# Fitting an antibody to thioredoxin

A tryptophan sits just ahead of the active-site cysteines in our target, a thioredoxin from Bacillota. The binder facing it is an antibody Fv. Nothing here is measured: all structures and effects on binding are computed.

Target: MSELIQEIIGEEEFNNALSGDMPVVVDFWATWCGPCRMQAPILEEFAKEAQGKAKVVKVDVDENEAIAAKYNIMSIPTLMVFKNGESAEKSVGLTSAAKLSEMVLKHV

Starting design: VH: EVKLVESGGGLVQPGGSLRLSCATSGFDFEEFSMAWVRQPPGKALEWLAFIWAGDDPETTDYSASVKGRFTISRDNSQSILYLQMNTLRAEDSATYYCARIVAGIDGRMYWGQGTLVTVSA VL: QVLMTQTPLSLPVSLGDQASISCRSSQSLLSSNRNDNIEWYLQKPGQSPKLLIYKASNRASGVPDRFSGSGSGTDFTLKISRVEAEDLGVYYCFQRTQFPFTFGGGTKLEIK

Here is the predicted structure of the unmutated complex.
Amino acid sequence: MSELIQEIIGEEEFNNALSGDMPVVVDFWATWCGPCRMQAPILEEFAKEAQGKAKVVKVDVDENEAIAAKYNIMSIPTLMVFKNGESAEKSVGLTSAAKLSEMVLKHV
Amino acid sequence: EVKLVESGGGLVQPGGSLRLSCATSGFDFEEFSMAWVRQPPGKALEWLAFIWAGDDPETTDYSASVKGRFTISRDNSQSILYLQMNTLRAEDSATYYCARIVAGIDGRMYWGQGTLVTVSA
Amino acid sequence: QVLMTQTPLSLPVSLGDQASISCRSSQSLLSSNRNDNIEWYLQKPGQSPKLLIYKASNRASGVPDRFSGSGSGTDFTLKISRVEAEDLGVYYCFQRTQFPFTFGGGTKLEIK
Repeated sequence: MSELIQEIIGEEEFNNALSGDMPVVVDFWATWCGPCRMQAPILEEFAKEAQGKAKVVKVDVDENEAIAAKYNIMSIPTLMVFKNGESAEKSVGLTSAAKLSEMVLKHV
Repeated sequence: EVKLVESGGGLVQPGGSLRLSCATSGFDFEEFSMAWVRQPPGKALEWLAFIWAGDDPETTDYSASVKGRFTISRDNSQSILYLQMNTLRAEDSATYYCARIVAGIDGRMYWGQGTLVTVSA
Repeated sequence: QVLMTQTPLSLPVSLGDQASISCRSSQSLLSSNRNDNIEWYLQKPGQSPKLLIYKASNRASGVPDRFSGSGSGTDFTLKISRVEAEDLGVYYCFQRTQFPFTFGGGTKLEIK
């Protein structure tokens, strides 16, 4: 299950993950964040359903301070959808499966 | 600029209730986690309650000292943070601060000026 | 919950002295990337606390370089290389590793 979702370590890996034609869902999270744990199973189900249509990655804000700062991540969890390397959607707080699908379908 | 203004403090009897408000401006309120911190006169700061950012209203955490008696809530449309305090005790007497929390990036916690709550018979 | 123990509780100094304040946590504050989620705040009389140091050793914007933070894991230190009158007040360490977040008991820096 976690093999469908890439854990990002560093800016080079992050930028590589954003490349390509598919939309990329980025989950900004941290280990101490209760709602982030509630977000995880929603994200895992989405990743299964969206194989070949969207890519899903996770960014631990404590391990990736530069990335979190670049996108002004002020609270967690935060989901962002990237298309063609650019930020296209943002949802702050626990995001429902329905809202996640809606955000991503705009960019498929 | 960023402003946090607490209100609703005052004198209240033991067993009573009080609702504190924190009016905020200068930032996108719904995108930030918020907290209440108190300081009894002459004593240390005490973390009380935390509410996560976003539109989902139920994600909250409390210190053991107030769990079950205090409720943190937010109104994202008005940019106001609340603390409902029930079953007040003398040891709840303190200055109560509203704080904006930046989670997981740096330690920028923006504080209001505080509102004084005095619980006495 | 994580207990934060500060020493000393009171630190009398003369202006120009070096001051050193210790904070010990009951659990490791280390995150996976060598950043400790500990902050130091100064509260001057009648004022709200002001951030000095975050992630153990980083100075917040506008904080003079006479303030420095150090330490890792469970043991942390705030140093002031040359105490000035504006530095007087109560210093708090604060952890953001797990809920509930917790403050240390405070260290009052005062003139002897």

That tryptophan is Trp32. Numbering runs sequentially along each chain, and residues without a chain label belong to the target. Each variant is built from and compared with the working design, the best so far.

## Heavy-chain p.Phe32Met + p.Trp52Leu

Q: Heavy-chain Phe32 in CDR-H1 rests on Met74, while heavy-chain Trp52 in CDR-H2 covers Trp32, Cys33, Pro35 and Ile76. What if both become aliphatic?

A: The variant ranks far lower, and no reliable pose emerges. At least one ring probably matters.

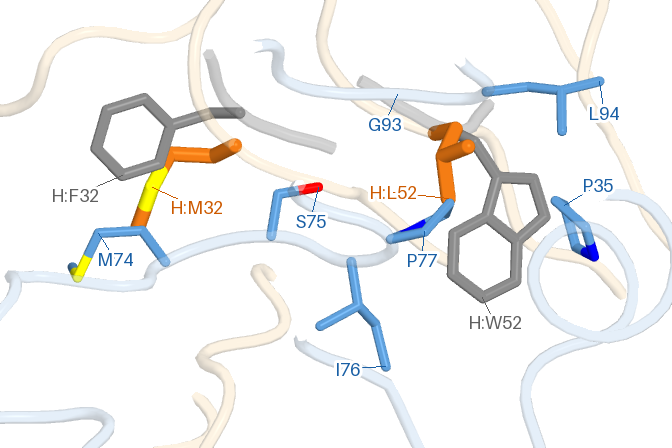
Heavy-chain p.Phe32Met + p.Trp52Leu near Pro35, Met74 and Ile76, with old side chains gray, new ones orange and target residues blue. Throughout, dashed lines are the polar contacts of just the one model drawn; the discussion ignores those that don't recur across predictions.

## Heavy-chain p.Ala103Tyr + light-chain p.Asn33Leu

Q: The CDR-H3 alanine touches Trp32 and Ile76 and shares a backbone hydrogen bond with Met74. The CDR-L1 asparagine contacts Glu63. How do tyrosine and leucine fare?

A: Predicted affinity is lower. The pose is uncertain, so crowding by tyrosine is only a guess.

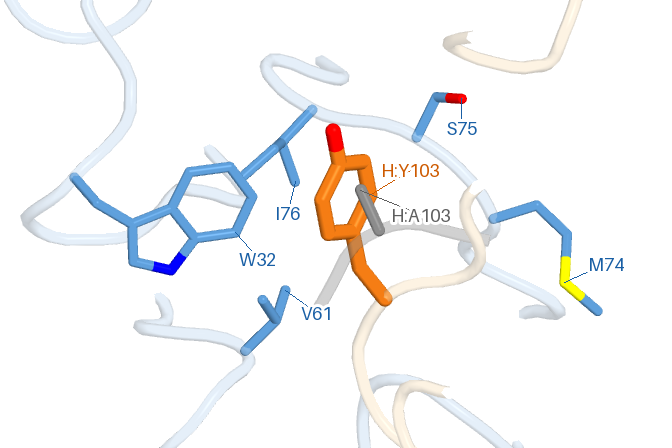
Heavy-chain p.Ala103Tyr beside Trp32, Met74 and Ile76.

## Heavy-chain p.Gly104Asn + light-chain p.Asn33Met

Q: This CDR-H3 glycine grazes Val61 and Asp62. What if it becomes asparagine, while methionine replaces the asparagine against Glu63?

A: The pair is predicted to be tolerated, without advantage. Asparagine reaches Ala68 and Ile73, and methionine meets Ile9 and Glu63. Heavy-chain Ser33 loses its hydrogen bond to Ser75, perhaps offsetting the gains.

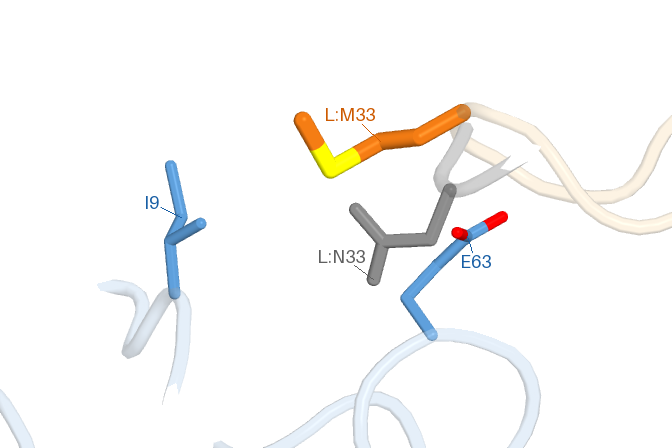
Light-chain p.Asn33Met near Ile9 and Glu63, with the old binder overlaid on the new pose.

## Heavy-chain p.Ile105Gly + light-chain p.Asn33Arg

Q: The CDR-H3 isoleucine only skims Glu65, Ala68, Ile73 and Met74. What follows from removing its side chain and swapping the asparagine at Glu63 for arginine?

A: This ranks higher and becomes the working design. Arginine lies against Ile9 and Glu63, with a backbone hydrogen bond to the latter, and light-chain Ser32 now bonds to Asp60. Positive charge plausibly suits this acidic patch, though glycine, which merely brushes Glu65, may also help its loop settle.

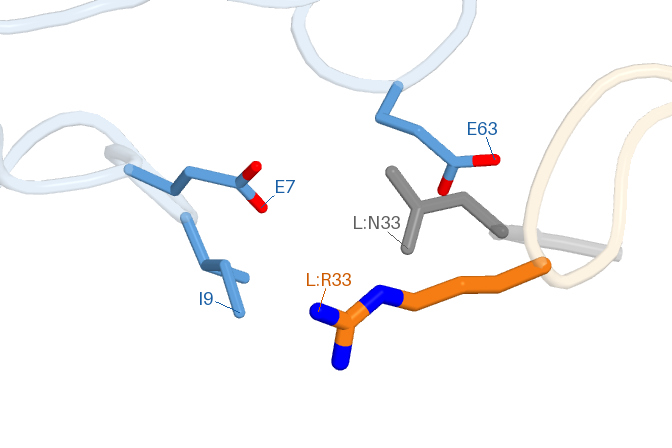
Light-chain p.Asn33Arg near Glu7, Ile9 and Glu63, with the old binder overlaid on the new pose.

## Light-chain p.Asn35Val + p.Arg96Tyr

Q: The CDR-L1 asparagine hydrogen-bonds to the Asp62 backbone, and the CDR-L3 arginine hardly reaches Trp32. What do more hydrophobic replacements do?

A: The rank is about the same. Valine contacts Asp62 and Glu63, and tyrosine meets Trp32, but light-chain Arg33 lets go of Glu63. The exchange appears even and is not kept.

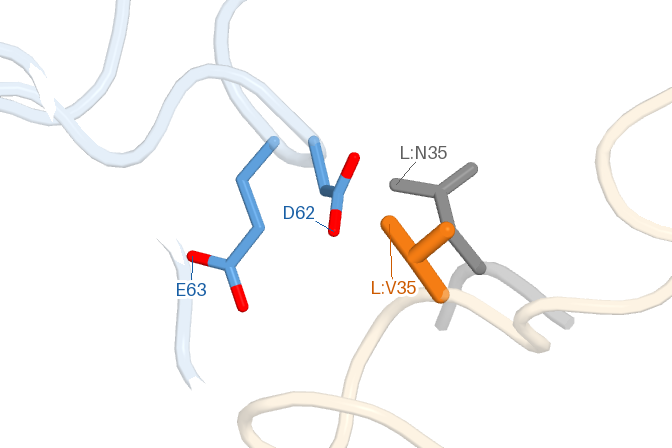
Light-chain p.Asn35Val beside Asp62 and Glu63.

## Light-chain p.Ser32Lys + p.Asn37Leu

Q: These CDR-L1 residues hydrogen-bond to Asp60 and Asp62, respectively. What happens with lysine and leucine?

A: Predicted affinity is essentially unchanged. Lysine only grazes Glu7 and Glu63, while leucine rests against Asp62. Neither original bond seems indispensable, and the working design stays.

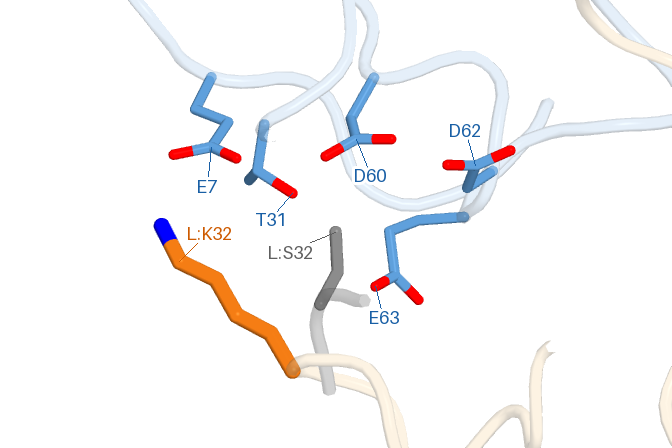
Light-chain p.Ser32Lys near Glu7, Asp60 and Glu63.

## Heavy-chain p.Val102Leu + light-chain p.Arg96His

Q: The CDR-H3 valine sits on Met74, and the CDR-L3 arginine skims Trp32. How do leucine and histidine compare?

A: They rank lower. Leucine still contacts Met74, and histidine remains marginal. Heavy-chain Thr59 loses Pro35, but the local contacts offer no clear explanation.

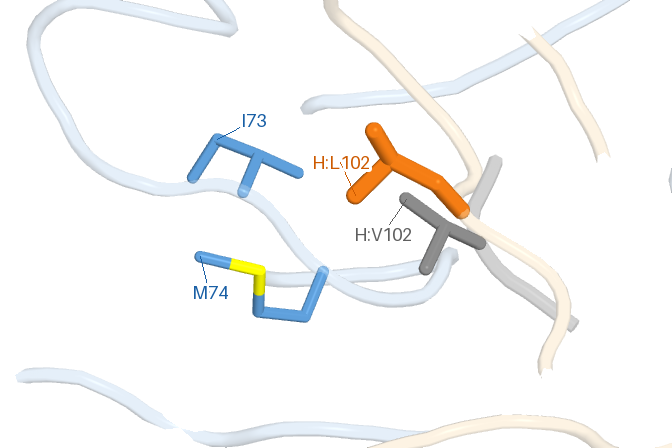
Heavy-chain p.Val102Leu beside Ile73 and Met74.

## Heavy-chain p.Trp52Tyr + light-chain p.Ser32Asn

Q: The CDR-H2 tryptophan now touches Pro35 and bonds to the Ile76 backbone, while the serine bonds to Asp60. What about a smaller ring and a longer polar group?

A: The pair is predicted to be advantageous and is carried forward. Tyrosine covers Trp32, Cys33 and Pro35 and hydrogen-bonds to the Gly34 backbone. Asparagine bonds to Glu7 and Asp60 and contacts Thr31 and Glu63. Either closer fit could explain the gain.

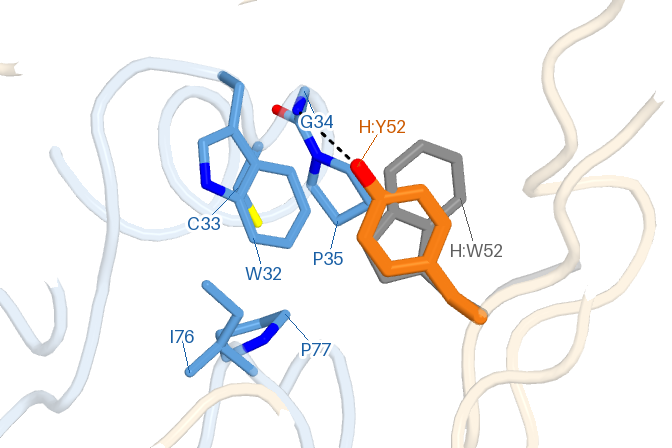
Heavy-chain p.Trp52Tyr beside Trp32, Cys33, Gly34 and Pro35.

## Heavy-chain p.Gly104Ser + p.Gly105Asp + light-chain p.Arg33Phe

Q: The first glycine shares a backbone hydrogen bond with Ile73, and the second brushes Glu65, Ala68 and Ala69. The arginine salt-bridges Glu7 and contacts Ile9 and Glu63. What if all three change?

A: Predicted affinity is much lower. Serine still bonds to Ile73, but aspartate finds no lasting partner, and phenylalanine retains only Glu63. Adding negative charge and removing positive charge near an acidic surface is a likely cause.

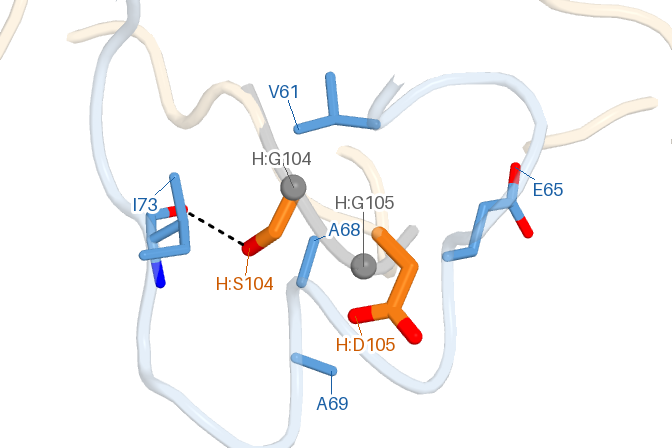
Heavy-chain p.Gly104Ser + p.Gly105Asp near Glu65, Ala68 and Ile73.

## Light-chain p.Arg33His + p.Asn37Asp

Q: Suppose the arginine paired with Glu7 becomes histidine, and the asparagine bonded to Asp62 becomes aspartate. Where does the variant land?

A: It ranks lower. Histidine scarcely reaches Ile9 and Glu63, the salt bridge disappears, and aspartate sits near the like-charged Asp62. Both mutations may worsen the electrostatic match.

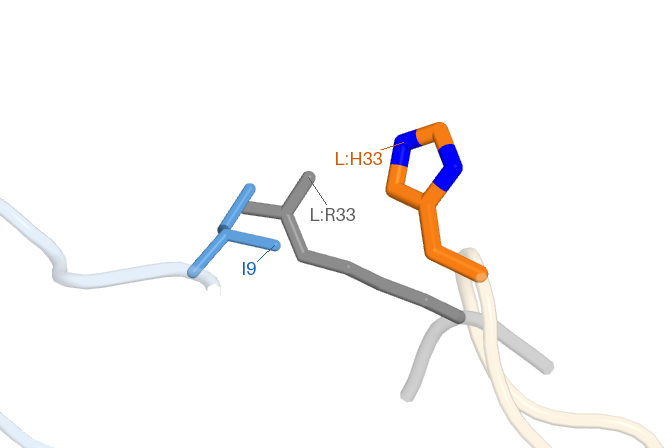
Light-chain p.Arg33His near Ile9, with the old binder overlaid on the new pose.

## Heavy-chain p.Asp56Glu + p.Pro57Phe + light-chain p.Phe99Met

Q: Neither CDR-H2 residue has a stable target contact, while the CDR-L3 phenylalanine leans on Trp32. What comes of enlarging the first two and making the third flexible?

A: Predicted affinity is higher, and all three are kept. Glutamate hydrogen-bonds to Ser96 and lies along Lys99, phenylalanine meets Leu94, and methionine preserves the Trp32 contact. Heavy-chain Asp55 also pairs its backbone with Val92. The gain probably comes from this broader interface, though no mutation is tested alone.

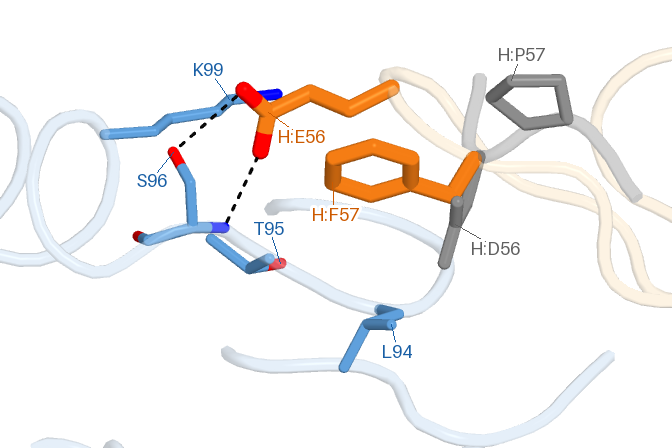
Heavy-chain p.Asp56Glu + p.Pro57Phe near Leu94, Ser96 and Lys99, with the old binder overlaid on the new pose.

## Heavy-chain p.Ile101Asp + p.Gly104Ala

Q: In CDR-H3, the isoleucine just brushes Met74, and the glycine bonds to the Ile73 backbone. What do aspartate and alanine bring?

A: The variant ranks higher and takes over as the working design. Alanine's methyl group meets Val61, a plausible hydrophobic gain, while aspartate hardly touches Met74. Yet light-chain Arg33 loses its Glu7 salt bridge, so contacts explain the result only partly.

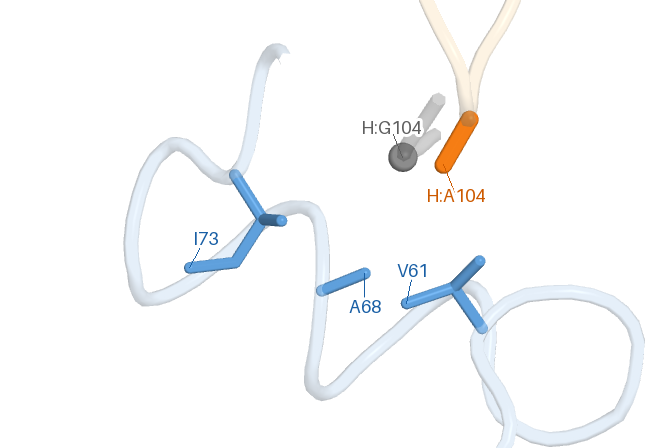
Heavy-chain p.Gly104Ala beside Val61, Ala68 and Ile73.

## Heavy-chain p.Asp101Tyr + p.Ala104Glu

Q: What if the same two positions, one grazing Met74 and the other against Val61, take larger side chains?

A: The change is predicted to be damaging. Tyrosine reaches Trp32, but heavy-chain Phe50 loses it. Glutamate contacts Ala68 and Ala69 instead of Val61, and its charge probably fits poorly among these nonpolar groups.

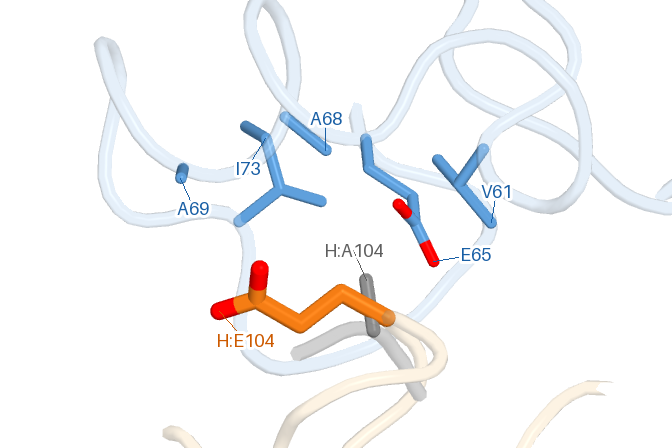
Heavy-chain p.Ala104Glu near Val61, Ala68 and Ala69.

## Heavy-chain p.Ala53Glu + light-chain p.Arg33Trp

Q: The CDR-H2 alanine skims Ser75, Val92 and Gly93, and the arginine now only grazes Glu63. How do glutamate and tryptophan fare?

A: They rank far lower. Glutamate engages Ser75 and Val92, and tryptophan spreads over Glu7, Ile9 and Glu63, so lost contacts are no explanation. Burying an acid or removing a positive charge may be the cost.

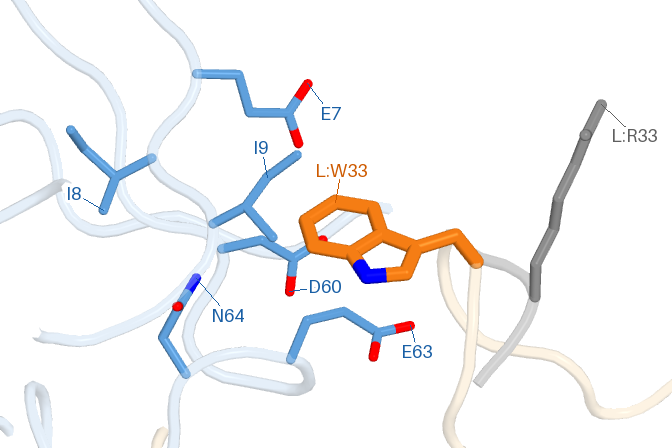
Light-chain p.Arg33Trp near Glu7, Ile9 and Glu63.

## Heavy-chain p.Gly54Ser + p.Asp55Asn + light-chain p.Asn37Asp

Q: In CDR-H2, glycine brushes Val92 and Gly93, while aspartate bonds to the Val92 backbone and salt-bridges Lys99. The CDR-L1 asparagine bonds to Asp62. What does replacing all three do?

A: The set is predicted to be tolerated, but brings no gain and is not kept. Serine stays peripheral, and the new asparagine holds Val92 without the salt bridge. Light-chain Asp37 again faces Asp62, suggesting that histidine was the greater problem in their earlier pairing.

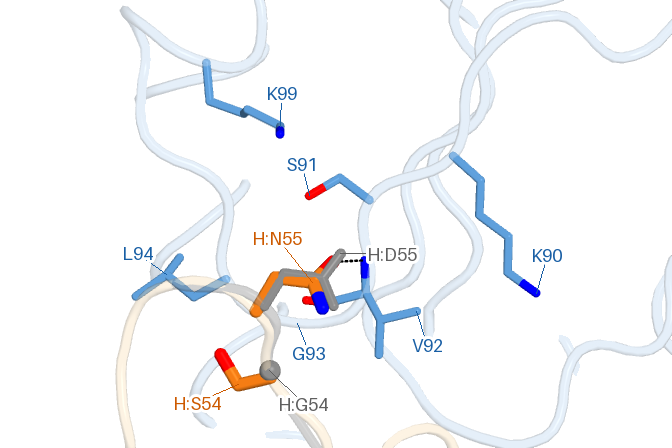
Heavy-chain p.Gly54Ser + p.Asp55Asn near Val92, Gly93 and Lys99.

## Heavy-chain p.Phe32Tyr + light-chain p.Asn32Lys + p.Arg34Gly

Q: The phenylalanine rests on Met74. In CDR-L1, asparagine touches Glu63 and arginine salt-bridges it. What if the ring gains a hydroxyl and the positive charge moves?

A: Predicted affinity stays about level, and the working design stands. Tyrosine keeps Met74, glycine makes no lasting contact, and lysine pairs with Glu7. One salt bridge may substitute for the other.

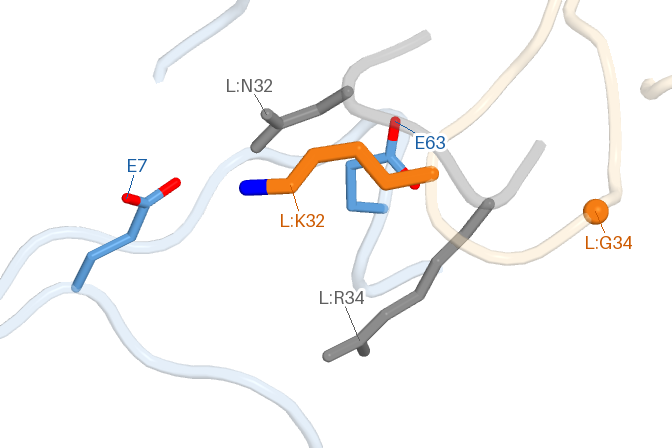
Light-chain p.Asn32Lys + p.Arg34Gly near Glu7 and Glu63, with the old binder overlaid on the new pose.

## What this target wants

The best design overall comes from the heavy-chain p.Ile101Asp + p.Gly104Ala variant. It also carries heavy-chain p.Trp52Tyr + p.Asp56Glu + p.Pro57Phe + p.Ile105Gly and light-chain p.Ser32Asn + p.Asn33Arg + p.Phe99Met. It ranks far higher than the start, with a confidently modelled interface.

Final design: VH: EVKLVESGGGLVQPGGSLRLSCATSGFDFEEFSMAWVRQPPGKALEWLAFIYAGDEFETTDYSASVKGRFTISRDNSQSILYLQMNTLRAEDSATYYCARDVAAGDGRMYWGQGTLVTVSA VL: QVLMTQTPLSLPVSLGDQASISCRSSQSLLSNRRNDNIEWYLQKPGQSPKLLIYKASNRASGVPDRFSGSGSGTDFTLKISRVEAEDLGVYYCFQRTQMPFTFGGGTKLEIK

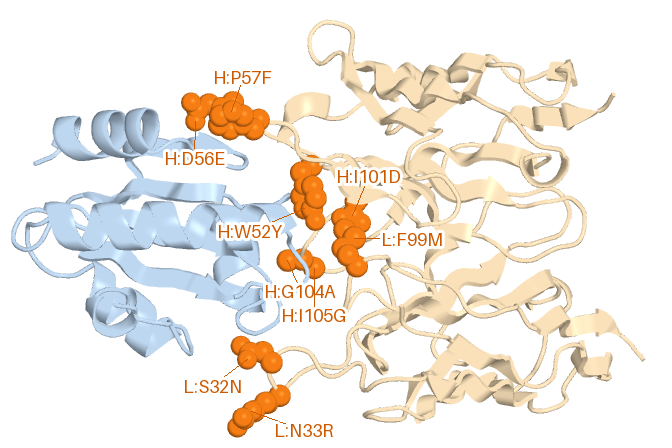
The final complex, with the target pale blue, the binder pale orange and side chains that differ from the start as orange spheres.

The predictions favor hydrophobic cover around Trp32 from heavy-chain Phe50 and Tyr52 and light-chain Met99 and Phe101, plus an aromatic ring at heavy-chain position 32 against Met74. In CDR-H3 they favor small residues: heavy-chain Ala103 bonded to the Met74 backbone, heavy-chain Ala104 against Val61, and heavy-chain Gly105.

They also favor a broad CDR-H2 contact, with backbone pairing from heavy-chain position 55 to Val92, heavy-chain Glu56 reaching Ser96, and heavy-chain Phe57 on Leu94. The acidic patch of Asp62, Glu63 and Glu65 is best met by polar and positive light-chain side chains.

The predictions argue against removing both rings at heavy-chain positions 32 and 52, bulk at heavy-chain 103, acids at heavy-chain 53, 104 or 105, and rings in place of light-chain Arg33. Because every variant combines mutations, these preferences remain inferences.